Client: The target is a pyridoxamine 5'-phosphate oxidase N-terminal domain-containing protein from Nitrososphaerota: MDPKVEKLFQGKNLIFIATINTDGSPQLTPVWGNYTDNHILINTAEGRIKHRNVKNDPRVAVSVVEHDNPLNMTTIQGKVIEIIPDYDYLHANKLTKQYMGISEYPFKRENEKRIIFKIKPEKIFVMPEIR

The starting nanobody, numbered sequentially along its chain, is: DVQLVESGGGSVQAGGSLRLSCAASGRTFSSYDMAWFRQAPGKEREFVVAIFRRGGRISYADSVKGRFTISVDNAKDTVYLQMNSLKPEDTAVYYCAAFLMGDDMPVIALYWGLGTQVTVSS

Predicted structure:
């Protein structure tokens, strides 16, 4: 992946993920995530609508915009190829360090099971350079 | 934008009490969730307590449950931290934070105060 695009997933830039509802309509939600080993990793919880959506239809889109520079943005179409349990909040805590600068996620909910969407990018769209 | 200024820090012997204040200015204070964090020397900043505006939920770190109480005065745009039964391990710089949550994990806005020192001697 283009290093400029990878860098967008390594900062504190909010990510929006689109998933497909059972009736074919879109669902769009804000998430935290990172990029590693040629995959986008999105953290969420068991039982969310997006969790049920990707189990039924793995096609997703993600959009990310640089926090302080909206001209630096990308949109990615891809598929969730794996849903991974986030045992002991290991991934969530890594994202908390990335986004908040602290090592442990402070807002855990009782009986919440965190999961990771492993997303394979298929089409990458970058905003054209403005002349 | 919101600006946060903590006060009320100081030195106290173990078993004592302190009350911290965090005065907010700027955009609407009542729209933000509020939290206290602390950072001891040589350690990373850690969560102490948060109060969430929607639903009124309060979440305490295990290490402070039963000893610390968060409260809010919307008329004064101020959040308080009442710290009772203080221990030497509570020694830290205490930071007020204002934040907005998404539905799930994301913190979509985060503002930090400047911090106030709390020292608990044995």
């Amino acid at each position: 992946m283009d290093p400029k695009v990878e860098k967008l997933f390594q900062g504190k830039n909010l990510i929006f993920i689109a998933t497909i509802n059972t009736d074919g309509s879109p669902q769009l939600t804000p998430v935290w995530g990172n990029y590693t080993d040629n995959h986008i990793l999105i953290n969420t919880a068991e039982g969310r609508i997006k969790h049920r959506n990707v189990k039924n239809d793995p096609r997703v889109a993600v959009s990310v915009v640089e926090h302080d520079n909206p001209l630096n943005m990308t949109t990615i179409q891809g598929k969730v190829i794996e849903i991974i349990p986030d045992y002991d909040y290991l991934h969530a805590n890594k994202l908390t360090k990335q986004y908040m600068g602290i090592s442990e996620y402070p807002f855990k909910r009782e009986n919440e099971k965190r999961i990771i969407f492993k997303i394979k990018p298929e089409k990458i769209f970058v905003m054209p350079e403005i002349r | 934008d919101v600006q946060l200024v903590e006060s009320g820090g100081g030195s106290v012997q173990a078993g004592g009490s302190l009350r911290l204040s965090c005065a907010a200015s700027g955009r609407t204070f009542s729209s933000y969730d509020m939290a206290w964090f602390r950072q001891a020397p040589g350690k990373e900043r850690e969560f102490v307590v948060a109060i969430f505006r929607r639903g009124g939920r309060i979440s305490y770190a295990d290490s402070v449950k039963g000893r610390f109480t968060i409260s809010v005065d919307n008329a004064k745009d101020t959040v308080y931290l009442q710290m009772n039964s203080l221990k030497p391990e509570d020694t830290a710089v205490y930071y007020c934070a204002a934040f907005l949550m998404g539905d799930d994990m994301p913190v979509i806005a985060l503002y930090w105060g400047l911090g106030t020192q709390v020292t608990v001697s044995s």

Consultant: All structures and binding outcomes here are computed predictions, not measurements.

Client: Binder Asp104 hydrogen-bonds to target Thr44 and salt-bridges Arg48 and Arg114, while binder Pro106 rests against target Leu14, Val31 and Trp32. Does p.Asp104Glu with p.Pro106Gly do anything to binding at all?

Consultant: Yes, it weakens predicted binding. Glutamate adds a salt bridge to target Lys50, but glycine only grazes Trp32. The lost nonpolar contact may outweigh that gain.

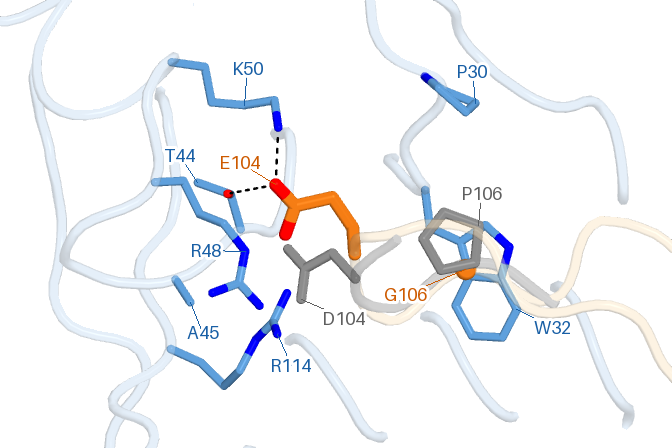
Mutations p.Asp104Glu and p.Pro106Gly, old side chains gray and new orange, with target Trp32, Arg48 and Lys50 in blue. The close-ups each come from a single predicted structure, whose polar contacts are dashed; the text goes by what most predictions agree on, which may be fewer bonds.

Client: Binder Ala50 and Met101 both touch target Phe107. Does p.Ala50Ile with p.Met101Tyr reduce the binder's hold?

Consultant: Yes, the predicted hold is reduced. Both larger residues still reach target Phe107, but binder Phe47 loses it, which suggests crowding around that ring.

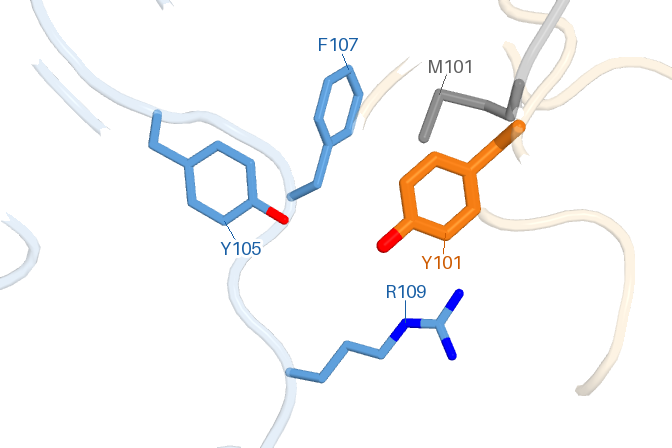
Mutation p.Met101Tyr with target Tyr105, Phe107 and Arg109.

Client: Binder Arg57 sits near the like-charged target Arg109, and binder Val107 contacts target Trp32, Met100 and Phe107. Determine whether binding rises after p.Arg57Tyr and p.Val107Thr.

Consultant: No, it is predicted to fall. Tyrosine lies against target Arg109 and bonds to the Lys108 backbone. Threonine makes a backbone hydrogen bond to target Trp32 but loses valine's packing, perhaps because a hydroxyl suits this greasy patch poorly.

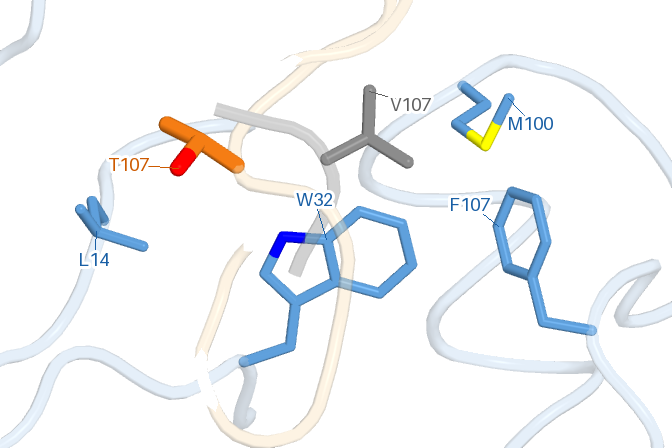
Mutation p.Val107Thr with target Trp32, Met100 and Phe107.

Client: Assess whether p.Arg57Gln, p.Met101Ala, p.Pro106Leu and p.Val107Trp damage binding. The arginine neighbors target Arg109, while the other three cover the target's nonpolar surface, including Trp32 and Phe107.

Consultant: They do; predicted binding suffers greatly. Glutamine brushes target Lys108, alanine keeps Phe107, and leucine trades Val31 for Pro30. Tryptophan reaches widely, but binder framework residues Phe37, Glu44 and Phe47 each lose a contact, so its bulk may disturb them.

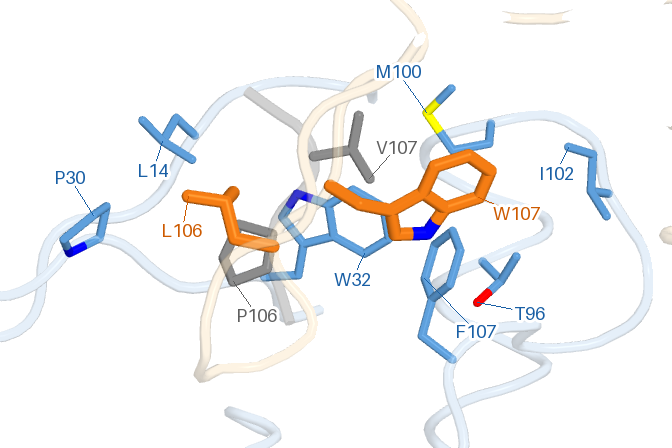
Mutations p.Val107Trp and p.Pro106Leu with target Pro30, Trp32, Met100 and Phe107.

Client: Binder Met105 lies against target Trp32, Asn43, Ala92, Tyr105 and Arg114, beside binder Asp104 and its salt bridges. Do p.Asp104Ala and p.Met105Glu make a better or a worse binder?

Consultant: A worse one, by prediction. Alanine makes only a backbone bond to target Arg114, and glutamate takes over the salt bridges. Moving the charge apparently fails to replace what the original pair provides.

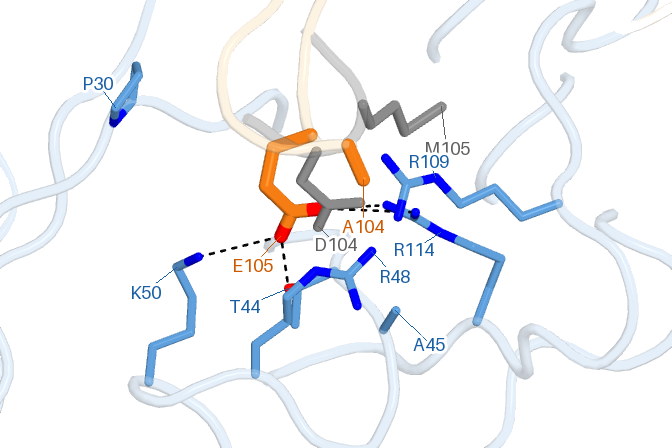
Mutations p.Met105Glu and p.Asp104Ala with target Arg48, Lys50 and Arg114.

Client: This round changes that same pair, plus binder Ile108 and Leu110, which touch target Leu14 and Met100 respectively. True or false: the p.Asp104Phe, p.Met105Tyr, p.Ile108Met, p.Leu110Met variant binds less tightly than the running best.

Consultant: True, it is predicted to bind far less tightly. Both rings reach target Tyr105, but the aspartate's salt bridges vanish. Binder Met110 keeps its contact, Met108 has no stable partner, and Pro106 and Val107 lose packing, so the rings may unseat the CDR3 loop.

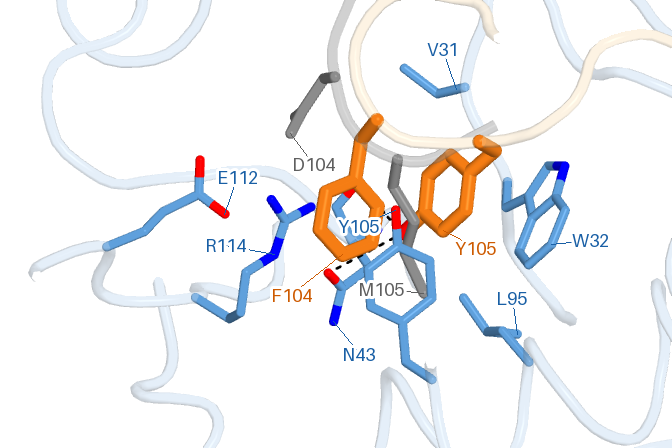
Mutations p.Met105Tyr and p.Asp104Phe with target Trp32, Tyr105 and Arg114.

Client: With binder Arg57 near target Arg109 and binder Leu110 on target Met100, do p.Arg57Thr and p.Leu110Phe affect binding at all?

Consultant: Yes, they weaken it in the model. Threonine makes no lasting contact. Phenylalanine keeps target Met100 and adds Phe107, which binder Phe47 loses, possibly through competition for space.

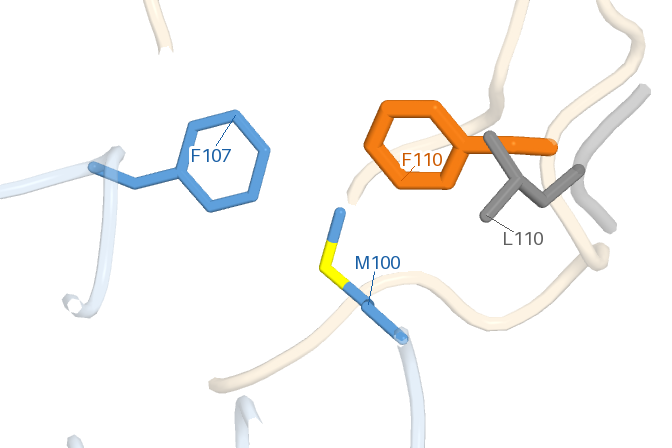
Mutation p.Leu110Phe with target Met100 and Phe107.

Client: Do p.Ala50Gln, p.Arg57Leu, p.Phe99Tyr and p.Ile108Leu loosen the hold? The original alanine and phenylalanine touch target Phe107, the arginine neighbors Arg109, and the isoleucine touches Leu14.

Consultant: Yes, the computed hold is looser. Binder Tyr99 keeps its contact, Leu57 finds none, and Leu108 moves to target Pro30. Binder Gln50 only skims target Phe107, while binder Phe47 and Phe52 lose it, a plausible cost.

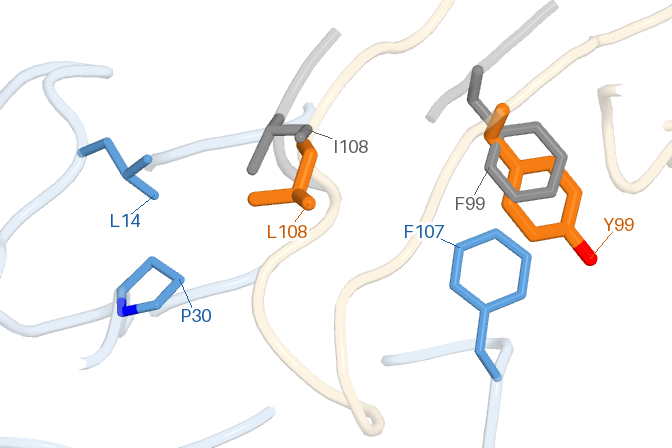
Mutations p.Ile108Leu and p.Phe99Tyr with target Leu14, Pro30 and Phe107.

Client: Determine whether binding rises after p.Phe52Leu, p.Asp104Glu, p.Pro106Thr and p.Leu110Glu. The old residues' target partners include Phe107, Arg48, Trp32 and Met100, respectively.

Consultant: No, predicted binding falls. The first three keep those partners, but binder Glu110 leaves target Met100, probably because a charge suits that nonpolar side chain badly. Binder Phe47 and Val107 also lose target Phe107.

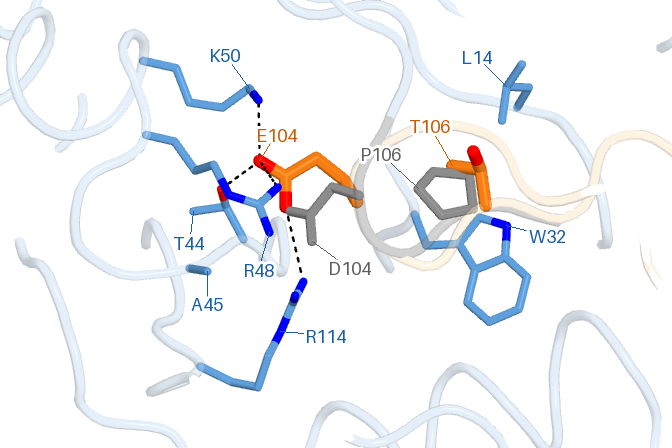
Mutations p.Asp104Glu and p.Pro106Thr with target Trp32, Arg48 and Lys50.

Client: Assess whether p.Phe52Val, p.Asp104Tyr, p.Val107Ala and p.Ile108Leu damage binding. The original target contacts include Phe107, Arg48, Met100 and Leu14, in that order.

Consultant: They do; modelled binding suffers severely, and the binder shifts position. Valine touches target Phe107 and Arg109, and leucine keeps Leu14, but tyrosine scarcely reaches Arg48 and alanine retains only Trp32. Losing polar and nonpolar anchors together may explain it.

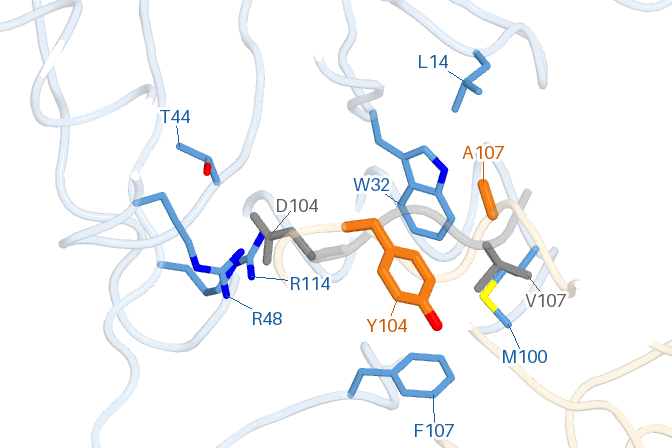
Mutations p.Asp104Tyr and p.Val107Ala with target Trp32, Arg48 and Met100.

Client: Binder Phe52 touches target Phe107, and binder Asp104 pairs with target Arg48 and Arg114. Would p.Phe52Leu with p.Asp104Ser give a better or a worse binder?

Consultant: A worse binder is expected. Serine hydrogen-bonds to target Thr44 and Arg114 without salt bridges, and leucine loses Phe107. Either loss could matter.

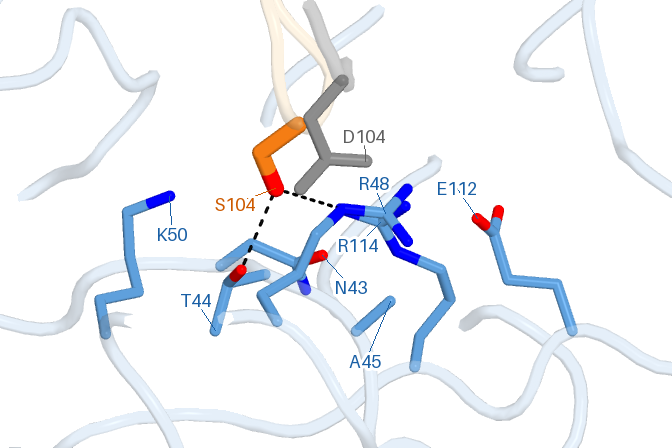
Mutation p.Asp104Ser with target Thr44, Arg48 and Arg114.

Client: Binder Arg54 has no stable contact, whereas binder Met105 packs broadly around target Trp32 and Tyr105. True or false: p.Arg54Gly with p.Met105Gly binds less tightly than the running best.

Consultant: False; predicted binding is roughly equal, so the starting design remains the running best. Binder Gly54 stays unengaged, and Gly105 keeps just the backbone bond to target Tyr105. Binder Asp104 gains interactions with target Thr44, Lys50 and Arg114, perhaps compensating.

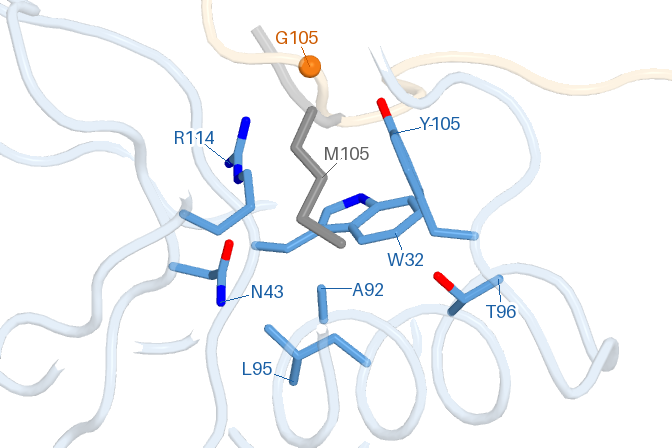
Mutation p.Met105Gly with target Trp32, Asn43 and Tyr105.

Client: Binder Phe52 and Met101 both lean on target Phe107. Do p.Phe52Ile and p.Met101Leu do anything to binding?

Consultant: Yes, they strengthen predicted binding, and both carry forward. Leucine keeps target Phe107, isoleucine has no consistent contact, and binder Asp104 gains target Lys50. Leucine may fit the ring better, but the contacts don't really explain the gain.

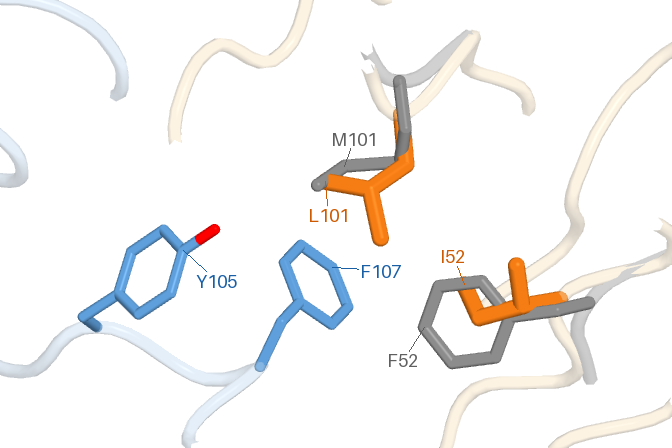
Mutations p.Met101Leu and p.Phe52Ile with target Tyr105 and Phe107.

Client: In this running best, binder Met105 touches target Trp32, Asn43, Ala92 and Tyr105, while binder Ile108 lacks a stable partner. Do p.Met105Gly and p.Ile108Leu reduce the hold?

Consultant: No, the predicted hold becomes firmer, and both are kept. Glycine retains the backbone bond to target Tyr105, leucine meets Leu14 and Pro30, and the loop gains backbone bonds to Trp32 and Arg114. Flexibility may help leucine settle, since neither mutation brings a gain in its earlier combinations.

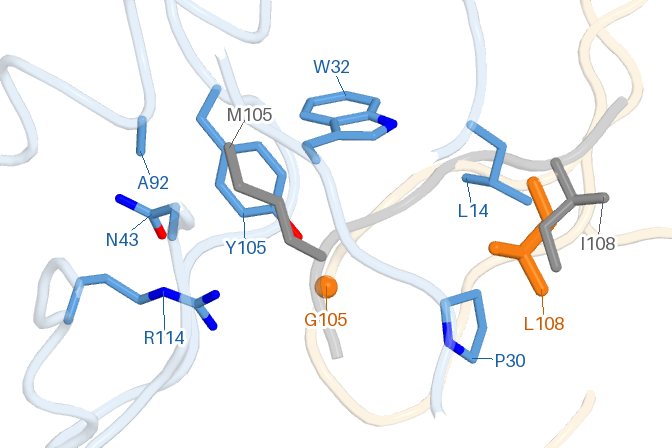
Mutations p.Met105Gly and p.Ile108Leu with target Leu14, Pro30 and Tyr105.

Client: Binder Arg54 and Gly55 lack stable contacts, binder Asp104 salt-bridges target Arg48, Lys50 and Arg114, and binder Pro106 touches target Val31 and Trp32. Determine whether binding rises after p.Arg54Ser, p.Gly55Glu, p.Asp104Ser and p.Pro106Ala.

Consultant: Yes, it is predicted to rise, and all four carry forward. Binder Ser54 stays free, Ala106 keeps proline's contacts, and Ser104 hydrogen-bonds to target Thr44 and Lys50. Binder Glu55 forms a salt bridge with target Arg109, which may help offset those the aspartate gives up.

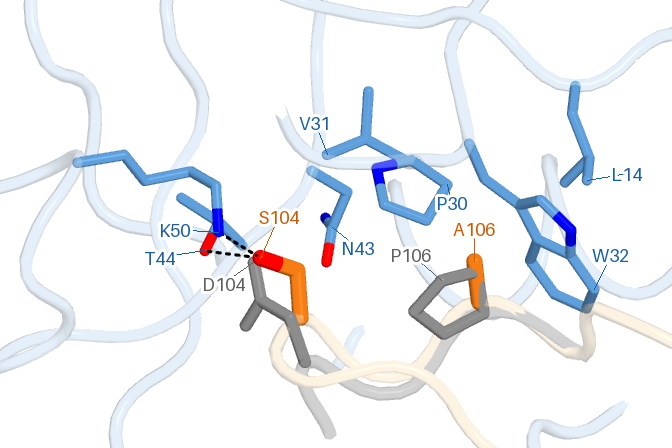
Mutations p.Asp104Ser and p.Pro106Ala with target Val31, Trp32, Thr44 and Lys50.

Client: Binder Ala50 and Phe99 both contact target Phe107. Assess whether p.Ala50Leu with p.Phe99Trp damages binding.

Consultant: It does; predicted binding suffers greatly, so neither is kept. Tryptophan stays on target Phe107, leucine moves to target Pro106, and binder Glu44 loses target Ile102 and Ser103. The extra bulk may push the framework away.

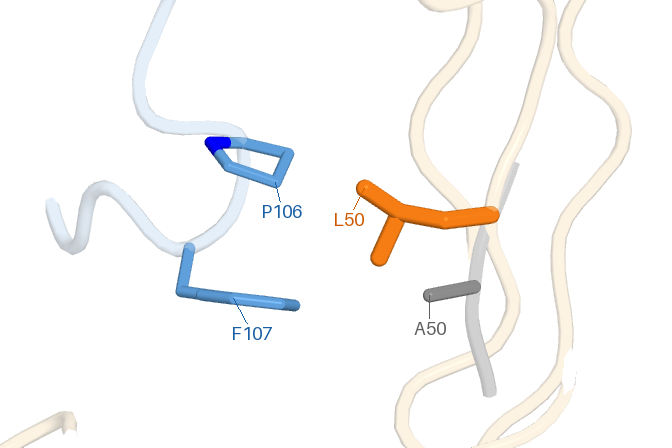
Mutation p.Ala50Leu with target Pro106 and Phe107.

Client: Which design is best overall?

Consultant: The one from round fifteen, predicted to bind far better than the start. It carries p.Phe52Ile, p.Arg54Ser, p.Gly55Glu, p.Met101Leu, p.Asp104Ser, p.Met105Gly, p.Pro106Ala and p.Ile108Leu: DVQLVESGGGSVQAGGSLRLSCAASGRTFSSYDMAWFRQAPGKEREFVVAIIRSEGRISYADSVKGRFTISVDNAKDTVYLQMNSLKPEDTAVYYCAAFLLGDSGAVLALYWGLGTQVTVSS

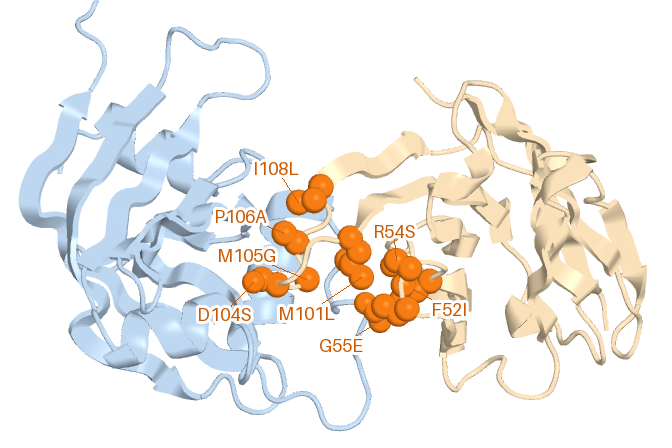
The final complex, target pale blue and binder pale orange, with side chains that differ from the start as orange spheres.

Client: What does this target want from a binder?

Consultant: The predictions favor a nonpolar cradle for target Phe107, formed in the final model by binder Phe47, Ala50, Ile52, Phe99, Leu101 and Val107. Binder Ala106, Val107 and Leu108 cover the target patch of Leu14, Pro30, Val31 and Trp32. They also favor acidic binder residues Glu44, Glu55 and Asp103 facing target Lys97, Arg109 and the Arg48/Lys50 pair respectively, with a small polar residue at binder position 104 and glycine at 105.

They disfavor enlarging binder positions 50 and 99, aromatics at 104, a charge at 110, and swapping Val107 for smaller, polar or bulky residues. Because mutations always come in groups here, each single-position preference is an inference.